Shaping a minibinder to the surface of a cupin

Let's begin with the surface our binder covers. It belongs to a bacterial cupin, and it is a patch of strands and loops with a little helix, where aromatic rings sit among polar side chains. The binder is a helical protein of 71 residues.

Here is the target: MGEIQLPPIVNLKDIEFTLQQQGEHYEAQSAKLGKRLGSRKLGSQLVIVPPGKKAWPYHAHFVNEEMFFILAGQGMIRMHDKEYLLSSGDLISIPPGPEYAHQIVNASQDEDLTYLAISTMEEPDIILYPDYNRISVIAGTPPGGESEGRTLHFTTSLDNHQEDWQGDE

And here is the starting binder: SLEEELKEEYENATPEQKKLIEDTLIDVFIFAMQSGRSEEEDEKLRSVFPGYSEEQLEIMRILYRIVRKYI

Folding the sequences together gives this model.
């Protein structure tokens, strides 16, 4: 009589989603897959965005790299003040760096946008939110990781920058 | 109700006043987007407004619910 161990394999049809919603512009169903799959250095998340909504604010990571694979629907990605149309089969690469701020939006009127998000899971990381002039620092656990073990989770305005008066003794 | 009063005050504020209120609460919004859990949202709100009484924090919770519609 052996115990059954779950293989590091999941079918997207069997995933249970969590609703994420803030205000009137942000809505998505999402499922983080890394814990179930036992991944260590990569995070993965399946995301479903209803028509006219977006899942996350326009942002960039300084340390972590992301990729998106569009599974179904049509949308757009905002990047470098440009908009690129997205459709099923598109693979998007987001290197780390403030110049790679991005936001995926479901701009369709009648169809869900479904995509797989994969990222590195490095910590600490710095996240820039250009639309809000904000920067976040996350340490102890990576962005998208567990709140248990987090040692820093800090957001501030870039307007709080102070001159270095200590440059000469 | 208190919520109706605060909504009216927000809607009647100048654009500069609205921006200040939004800037004060945007860190709560960003944290909420990053965490996805309501208990962590309230914890962040408390950290943004240290030293506020429970009554003052309830006012801030209401303002956050109003303001996040415009962020």
């Amino acid at each position: 009589m052996g115990e059954i161990q779950l293989p590091p394999i999941v079918n997207l049809k069997d995933i249970e989603f969590t609703l994420q919603q803030q205000g009137e512009h942000y809505e998505a169903q999402s499922a983080k897959l890394g814990k179930r799959l036992g991944s260590r250095k990569l995070g993965s998340q399946l995301v479903i965005v209803p028509p006219g909504k977006k899942a996350w604010p326009y942002h960039a990571h300084f340390v972590n790299e992301e990729m998106f694979f569009i599974l179904a629907g049509q949308g757009m990605i905002r990047m470098h003040d440009k908009e690129y149309l997205l459709s099923s089969g598109d693979l998007i690469s987001i290197p780390p760096g403030p110049e790679y701020a991005h936001q995926i939006v479901n701009a369709s009127q009648d169809e869900d946008l479904t995509y797989l998000a994969i990222s590195t899971m490095e910590e600490p990381d710095i996240i820039l939110y250009p639309d809000y002039n904000r920067i976040s620092v996350i340490a102890g656990t990576p962005p998208g990781g567990e709140s248990e073990g987090r040692t820093l989770h800090f957001t501030t305005s870039l307007d709080n920058h102070q001159e270095d008066w200590q440059g000469d003794e | 109700s208190l919520e109706e009063e605060l909504k009216e005050e927000y809607e009647n504020a100048t654009p500069e006043q609205k921006k200040l209120i939004e800037d004060t609460l945007i860190d709560v919004f960003i944290f909420a987007m990053q965490s996805g859990r309501s208990e962590e949202e309230d914890e962040k709100l408390r950290s943004v407004f240290p030293g506020y009484s429970e009554e003052q924090l309830e006012i801030m919770r209401i303002l956050y619910r109003i303001v996040r519609k415009y962020i």

All the structures and binding effects you will meet come from computation, and none from measurement.

At the outset, the binder's second helix lies across the target's Y26, W56, Y129, Y132, R134 and H153, while its fourth helix reaches the target's Q22. A script chooses the replacements, always in the binder, and we compare each variant with the current lead, the best design so far.

Variant 1. Q34->S/K69->R ranks lower, so the starting design stays. Q34, on the second helix, hydrogen bonds to the target's Y129, S136 and H153, while K69, on the fourth, only grazes the target's loop from G23 to H25. The variant has no reliable placement to inspect. Serine may be too short to reach those partners, though we cannot separate it from the arginine.

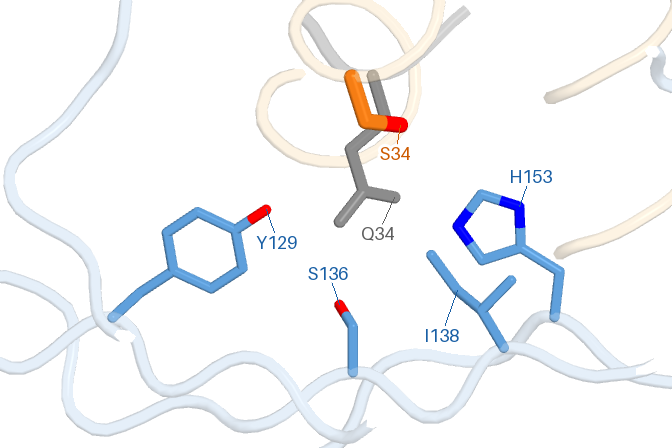
Q34->S near the target's Y129, S136 and H153, with the old side chain gray, the new one orange and target residues blue. Each close-up shows one of several predicted models, with close polar atoms joined by dashes; only those that persist from model to model count as bonds in the text.

Variant 2. F31->L/K69->D is predicted to strengthen binding and becomes the current lead. On the second helix, leucine rests against the target's H153 as phenylalanine did. The visible gain is at 69, where aspartate settles against the target's G23, E24 and H25 and forms hydrogen bonds involving the backbone. That fit may outweigh the nearby negative charge of E24 and a few contacts lost elsewhere, but either replacement could contribute.

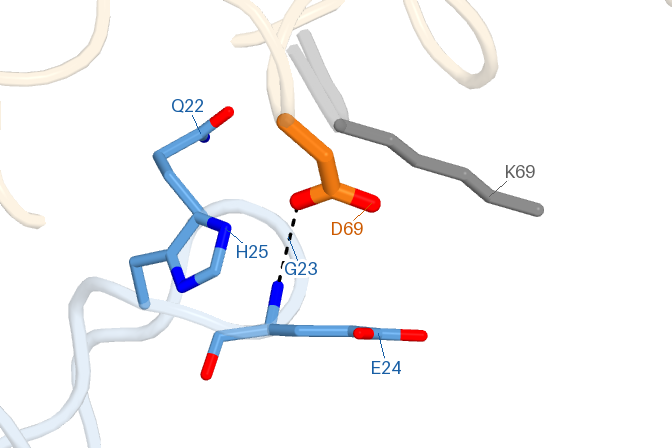
K69->D beside the target's G23, E24 and H25.

Variant 3. With F29->Y/Y64->F, predicted binding is far weaker, and no dependable pose emerges. Notice that we add one hydroxyl and remove another. F29, on the second helix, sits against the target's Y26 and Y132, where an extra polar group might be awkward. Y64, on the fourth, hydrogen bonds to the target's Q22, which a phenylalanine side chain cannot do.

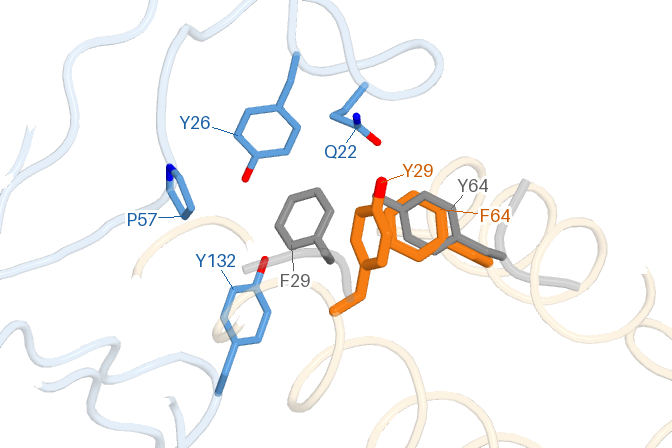
F29->Y/Y64->F laid onto the earlier pose, with the target's Q22, Y26, P57 and Y132.

Variant 4. I26->W/I71->H comes out far behind in the prediction. In the current lead, I26 on the second helix nestles against the target's Y132 and R134, and the terminal I71 bonds to Y132 through its backbone. Tryptophan may be too bulky at 26, but with the variant's position unresolved, that remains a guess.

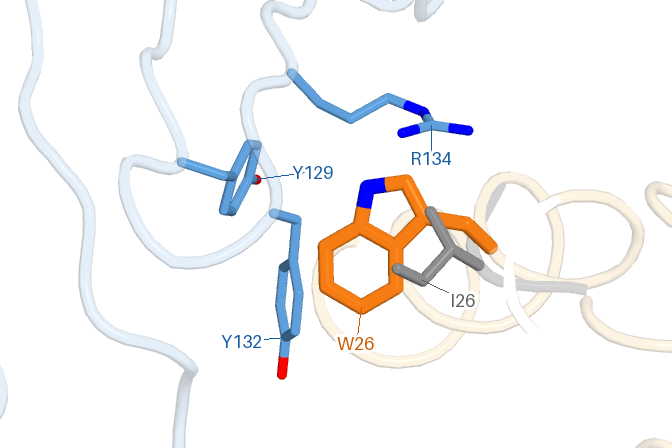
I26->W laid onto the earlier pose, near the target's Y129, Y132 and R134.

Variant 5. F29->W/Q34->Y is greatly inferior by the score and finds no convincing position on the target. Both side chains grow, on the same helix. A larger ring could crowd the target's Y26 and Y132, and tyrosine is unlikely to reproduce glutamine's bonds to the target's Y129, S136 and H153.

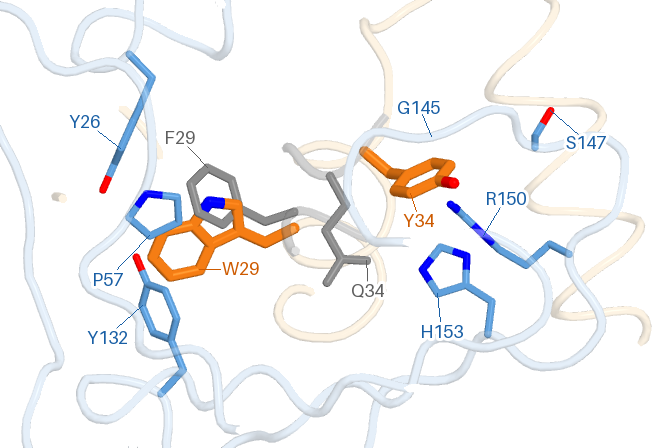
F29->W/Q34->Y laid onto the earlier pose, with the target's Y26, Y132, R150 and H153.

Variant 6. Y64->M/I71->D is predicted to weaken binding sharply. Methionine gives up the ring and hydroxyl that meet the target's Q22, while aspartate adds charge at the binder's tail, next to the target's Y132. Either could be costly, and the modelled complex is too uncertain to tell us which.

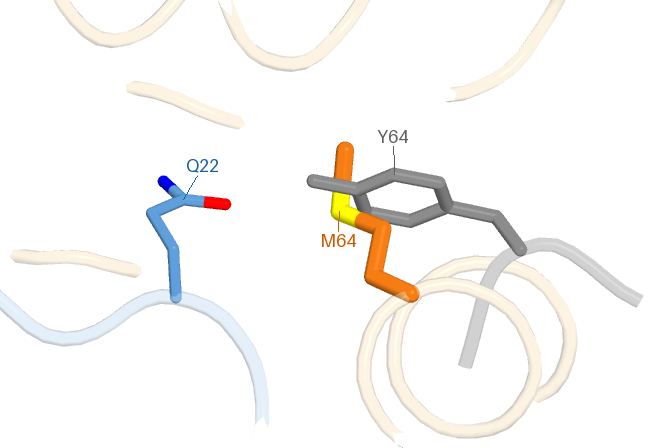
Y64->M beside the target's Q22.

Variant 7. E41->Y/K44->F ranks far lower, with no trustworthy pose. E41, in the loop after the second helix, merely brushes the target's Q22, and K44, on the third helix, brushes the target's H153. Such faint contacts do not explain so large a drop.

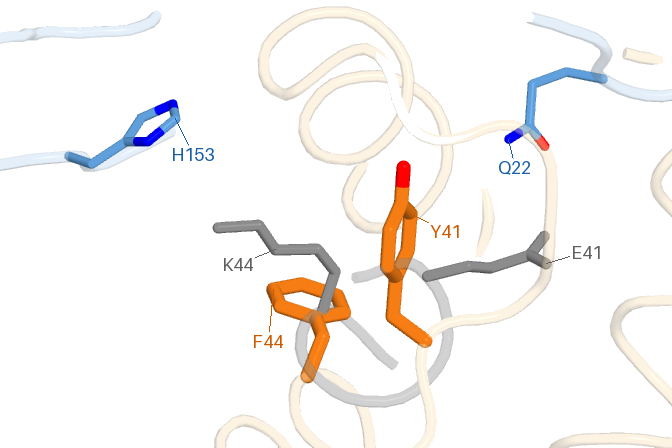
E41->Y/K44->F with the target's Q22 and H153.

Variant 8. S35->D/E40->D comes out ahead in the prediction, and we carry both forward. Position 35, on the second helix, has no lasting contact before or after, and shortening loop residue 40 removes a faint touch on the target's S147. These contacts leave the gain unexplained.

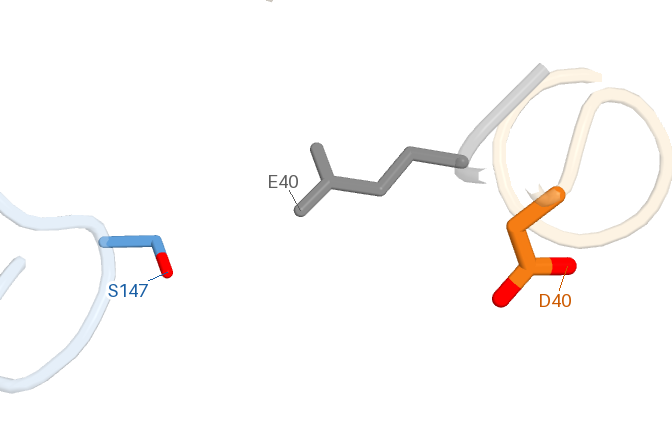
E40->D near the target's S147.

Variant 9. R37->K/G51->S ranks about level, so the current lead stands. Both are loop positions, and neither holds a steady contact with the target in either form, which fits the lack of change.

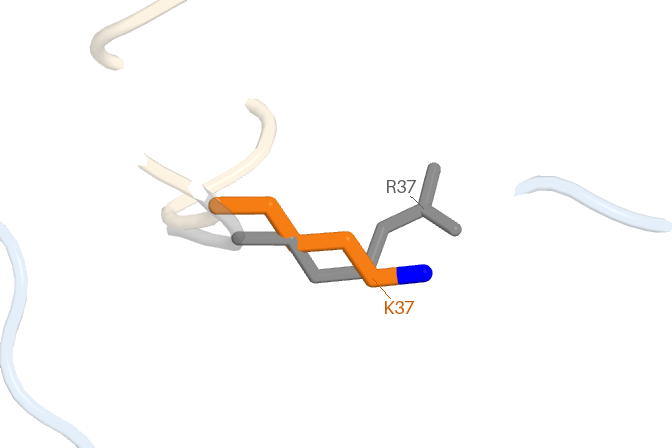
R37->K, with no target residue near enough to draw.

Variant 10. For Q34->E/K44->E, predicted binding is stronger, and we have a new lead. Glutamate has glutamine's reach, keeps the hydrogen bonds to the target's Y129, S136 and H153, and now presses against its W56 and Y129. A charged acceptor plausibly suits this group of potential donors. Nearby, the binder's L31 gains the target's F154 and T155, while some other contacts slip away. Position 44 stays clear of the target, although it could help indirectly.

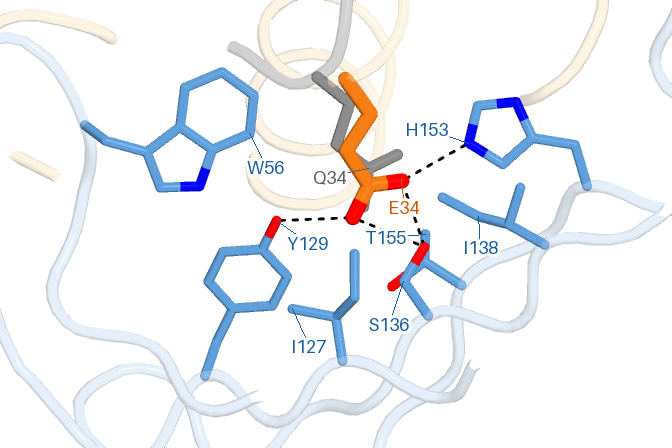
Q34->E among the target's W56, Y129, S136 and H153.

Variant 11. I30->Q/Y64->Q is far inferior by the score, and the binder cannot be placed with any certainty. I30, on the second helix, lies against the target's Y129, Y132 and R134, so a polar amide probably makes a poor substitute. Glutamine at 64 can still hydrogen bond in principle, but may lack the reach or shape that tyrosine offers the target's Q22.

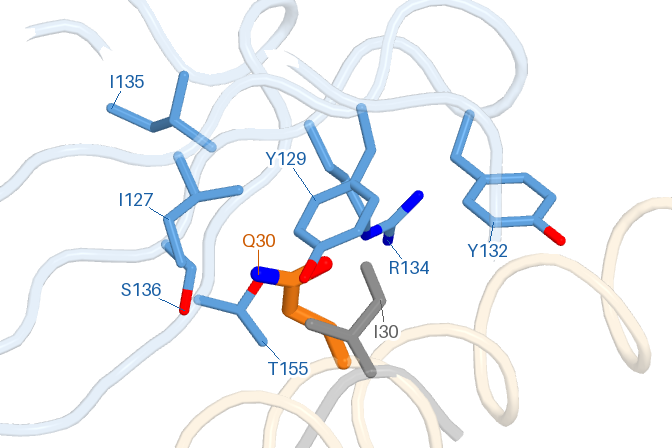
I30->Q laid onto the earlier pose, among the target's Y129, Y132 and R134.

Variant 12. I26->Q/R37->N is predicted to weaken binding. The glutamine stays against the target's Y132 and R134 and even adds a hydrogen bond to R134. Residue 37 trades its backbone bond to the target's Q22 for one to Q21, while the binder's S38 lets go of Q21. Perhaps the new bond at 26 does not repay the loss of a nonpolar side chain, though the loop's shift may also matter.

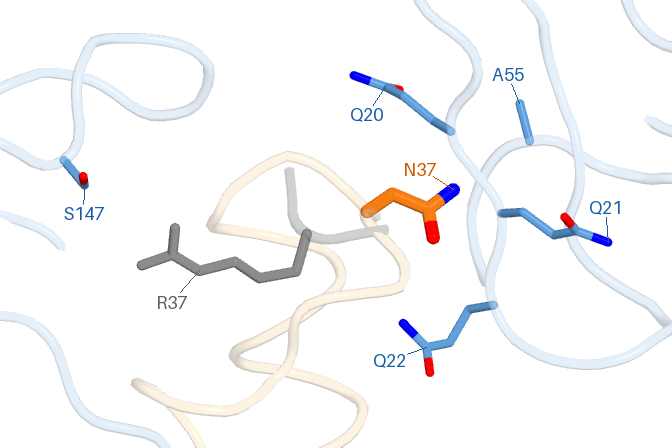
R37->N beside the target's Q20, Q21 and Q22.

Variant 13. F29->L/Y64->T ranks much lower, and here we can see what goes missing. F29 fits among the target's Q22, Y26, P57 and Y132, whereas leucine only skims Q22. Threonine loses Y64's hydrogen bond and makes no lasting contact. The binder's I30 also leaves the target's Y132. Both smaller side chains appear to fall short of their partners.

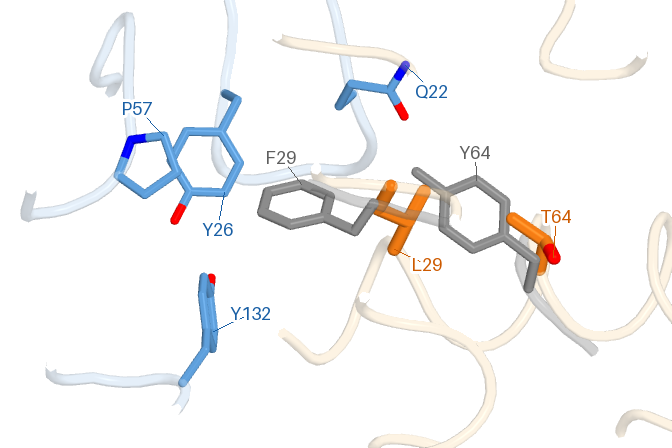
F29->L/Y64->T with the target's Q22, Y26, P57 and Y132.

Variant 14. I26->V/R37->G leaves predicted binding essentially unchanged, and we keep the current lead. Valine preserves the contacts with the target's Y132 and R134, and glycine bonds to the target's Q21, backbone to backbone. The asparagine variant had a similar loop shift, which makes its glutamine at 26 the likelier burden.

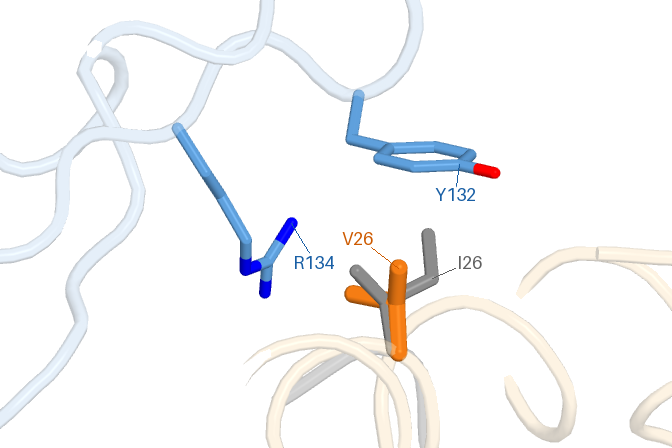
I26->V against the target's Y132 and R134.

Variant 15. D27->N/I30->T falls far behind in the prediction, without a credible pose. On the second helix, asparagine removes the charge behind D27's salt bridge to the target's R134. Threonine offers less nonpolar surface to the target's Y129 and Y132. Both are plausible costs, and we cannot apportion them.

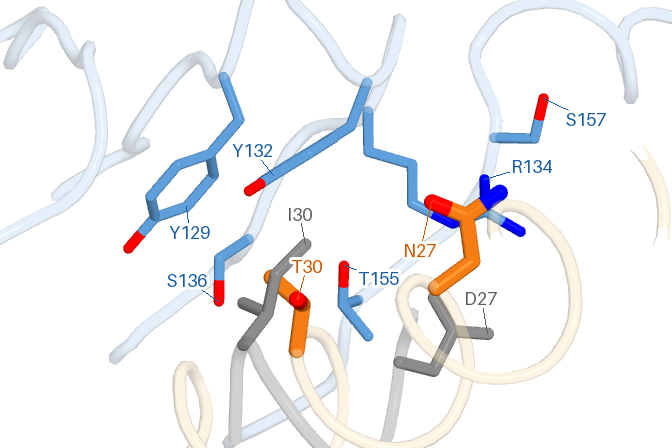
D27->N/I30->T laid onto the earlier pose, near the target's Y129, Y132, R134 and T155.

Variant 16. D23->E/R37->Q is roughly equal by the score and is not kept. The longer acid on the second helix retains its backbone bond to the target's R134 and adds a salt bridge. Meanwhile, residue 37 loses its bond to the target's Q22, and the binder's S38 releases the target's Q21. Gains and losses may simply cancel.

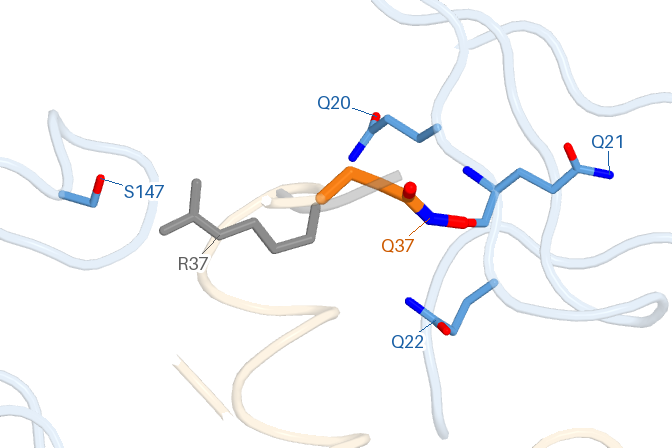
R37->Q near the target's Q21 and Q22.

Variant 17. R37->K/E41->F ranks higher and takes over as the current lead. Lysine keeps the backbone bond to the target's Q22, and phenylalanine makes no stable contact. The gains appear elsewhere: the binder's D27 and I30 engage the target's T155, and its Y64 rests against Q22. The altered loop may help seat the helices. Lysine made no evident difference in an earlier pairing, but that does not isolate phenylalanine's part.

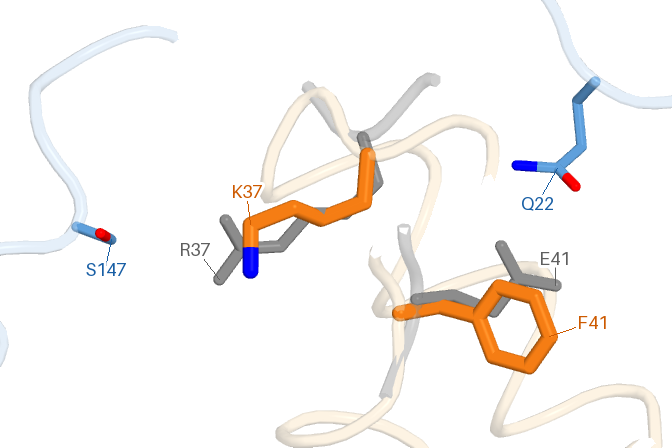
R37->K/E41->F with the target's Q22 and S147.

Variant 18. With L31->M/D35->R, predicted binding is weaker, and the current lead holds. L31 lies against the target's H153, F154 and T155, while methionine makes only glancing contact. By now D35 has a salt bridge to the target's R150. Arginine keeps a hydrogen bond to the target's H153 but forfeits that bridge and brings a like charge. Looser packing and reversed charge may both contribute.

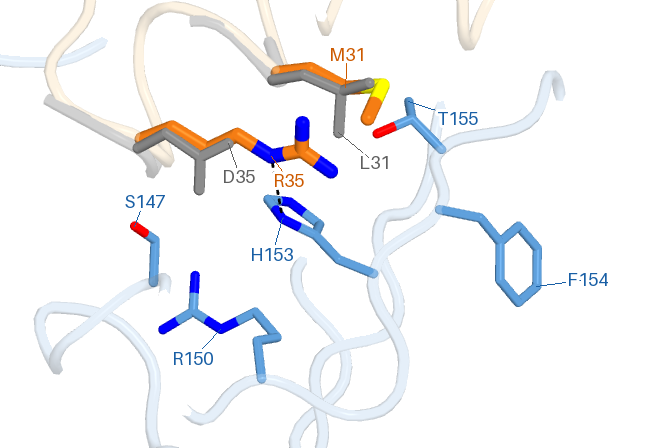
L31->M/D35->R with the target's R150, H153, F154 and T155.

So the best design overall is variant 17, which carries F31->L/Q34->E/S35->D/R37->K/E40->D/E41->F/K44->E/K69->D. It ranks far higher than the start, and its interface is predicted with confidence.

Its sequence is: SLEEELKEEYENATPEQKKLIEDTLIDVFILAMEDGKSEDFDEELRSVFPGYSEEQLEIMRILYRIVRDYI

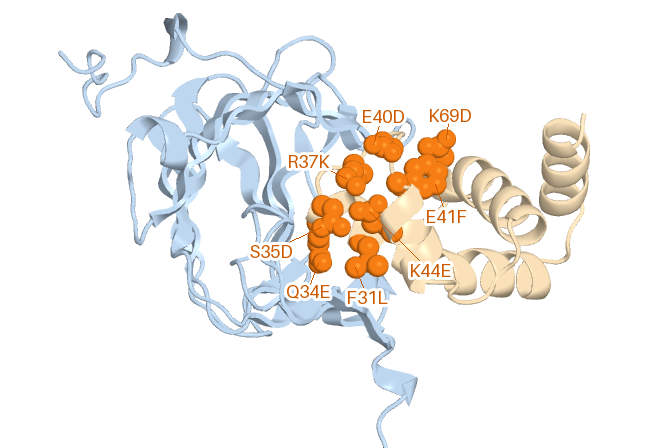
The final complex, with the target pale blue, the binder pale orange and side chains that differ from the start as orange spheres.

What does this target want from a binder? Since the replacements came in pairs, each preference is an inference. The predictions favor a second helix with a well-fitted nonpolar face: isoleucine or valine at 26 and isoleucine at 30 against the target's Y132 and R134, phenylalanine at 29 by its Y26 and P57, and leucine at 31 against its H153 to T155. The binder's M33, never varied, adds contact with the target's W56.

Around that face, they favor acids with specific partners: the binder's D27 for the target's R134, E34 for its Y129, S136 and H153, and D35 for its R150. On the fourth helix, they favor tyrosine at 64 for the target's Q22, alongside the untested R68, and aspartate at 69 against the target's G23 to H25 loop. Binder position 37 works mainly through its backbone and accepts several side chains.

The predictions argue against bulky or polar residues at binder position 26, polar ones at 30, a much shorter or larger side chain at 34, and giving up the acids at 27 and 35. Above all, they favor leaving the binder's F29 and Y64 in place, since every variant that changes either one ranks far lower.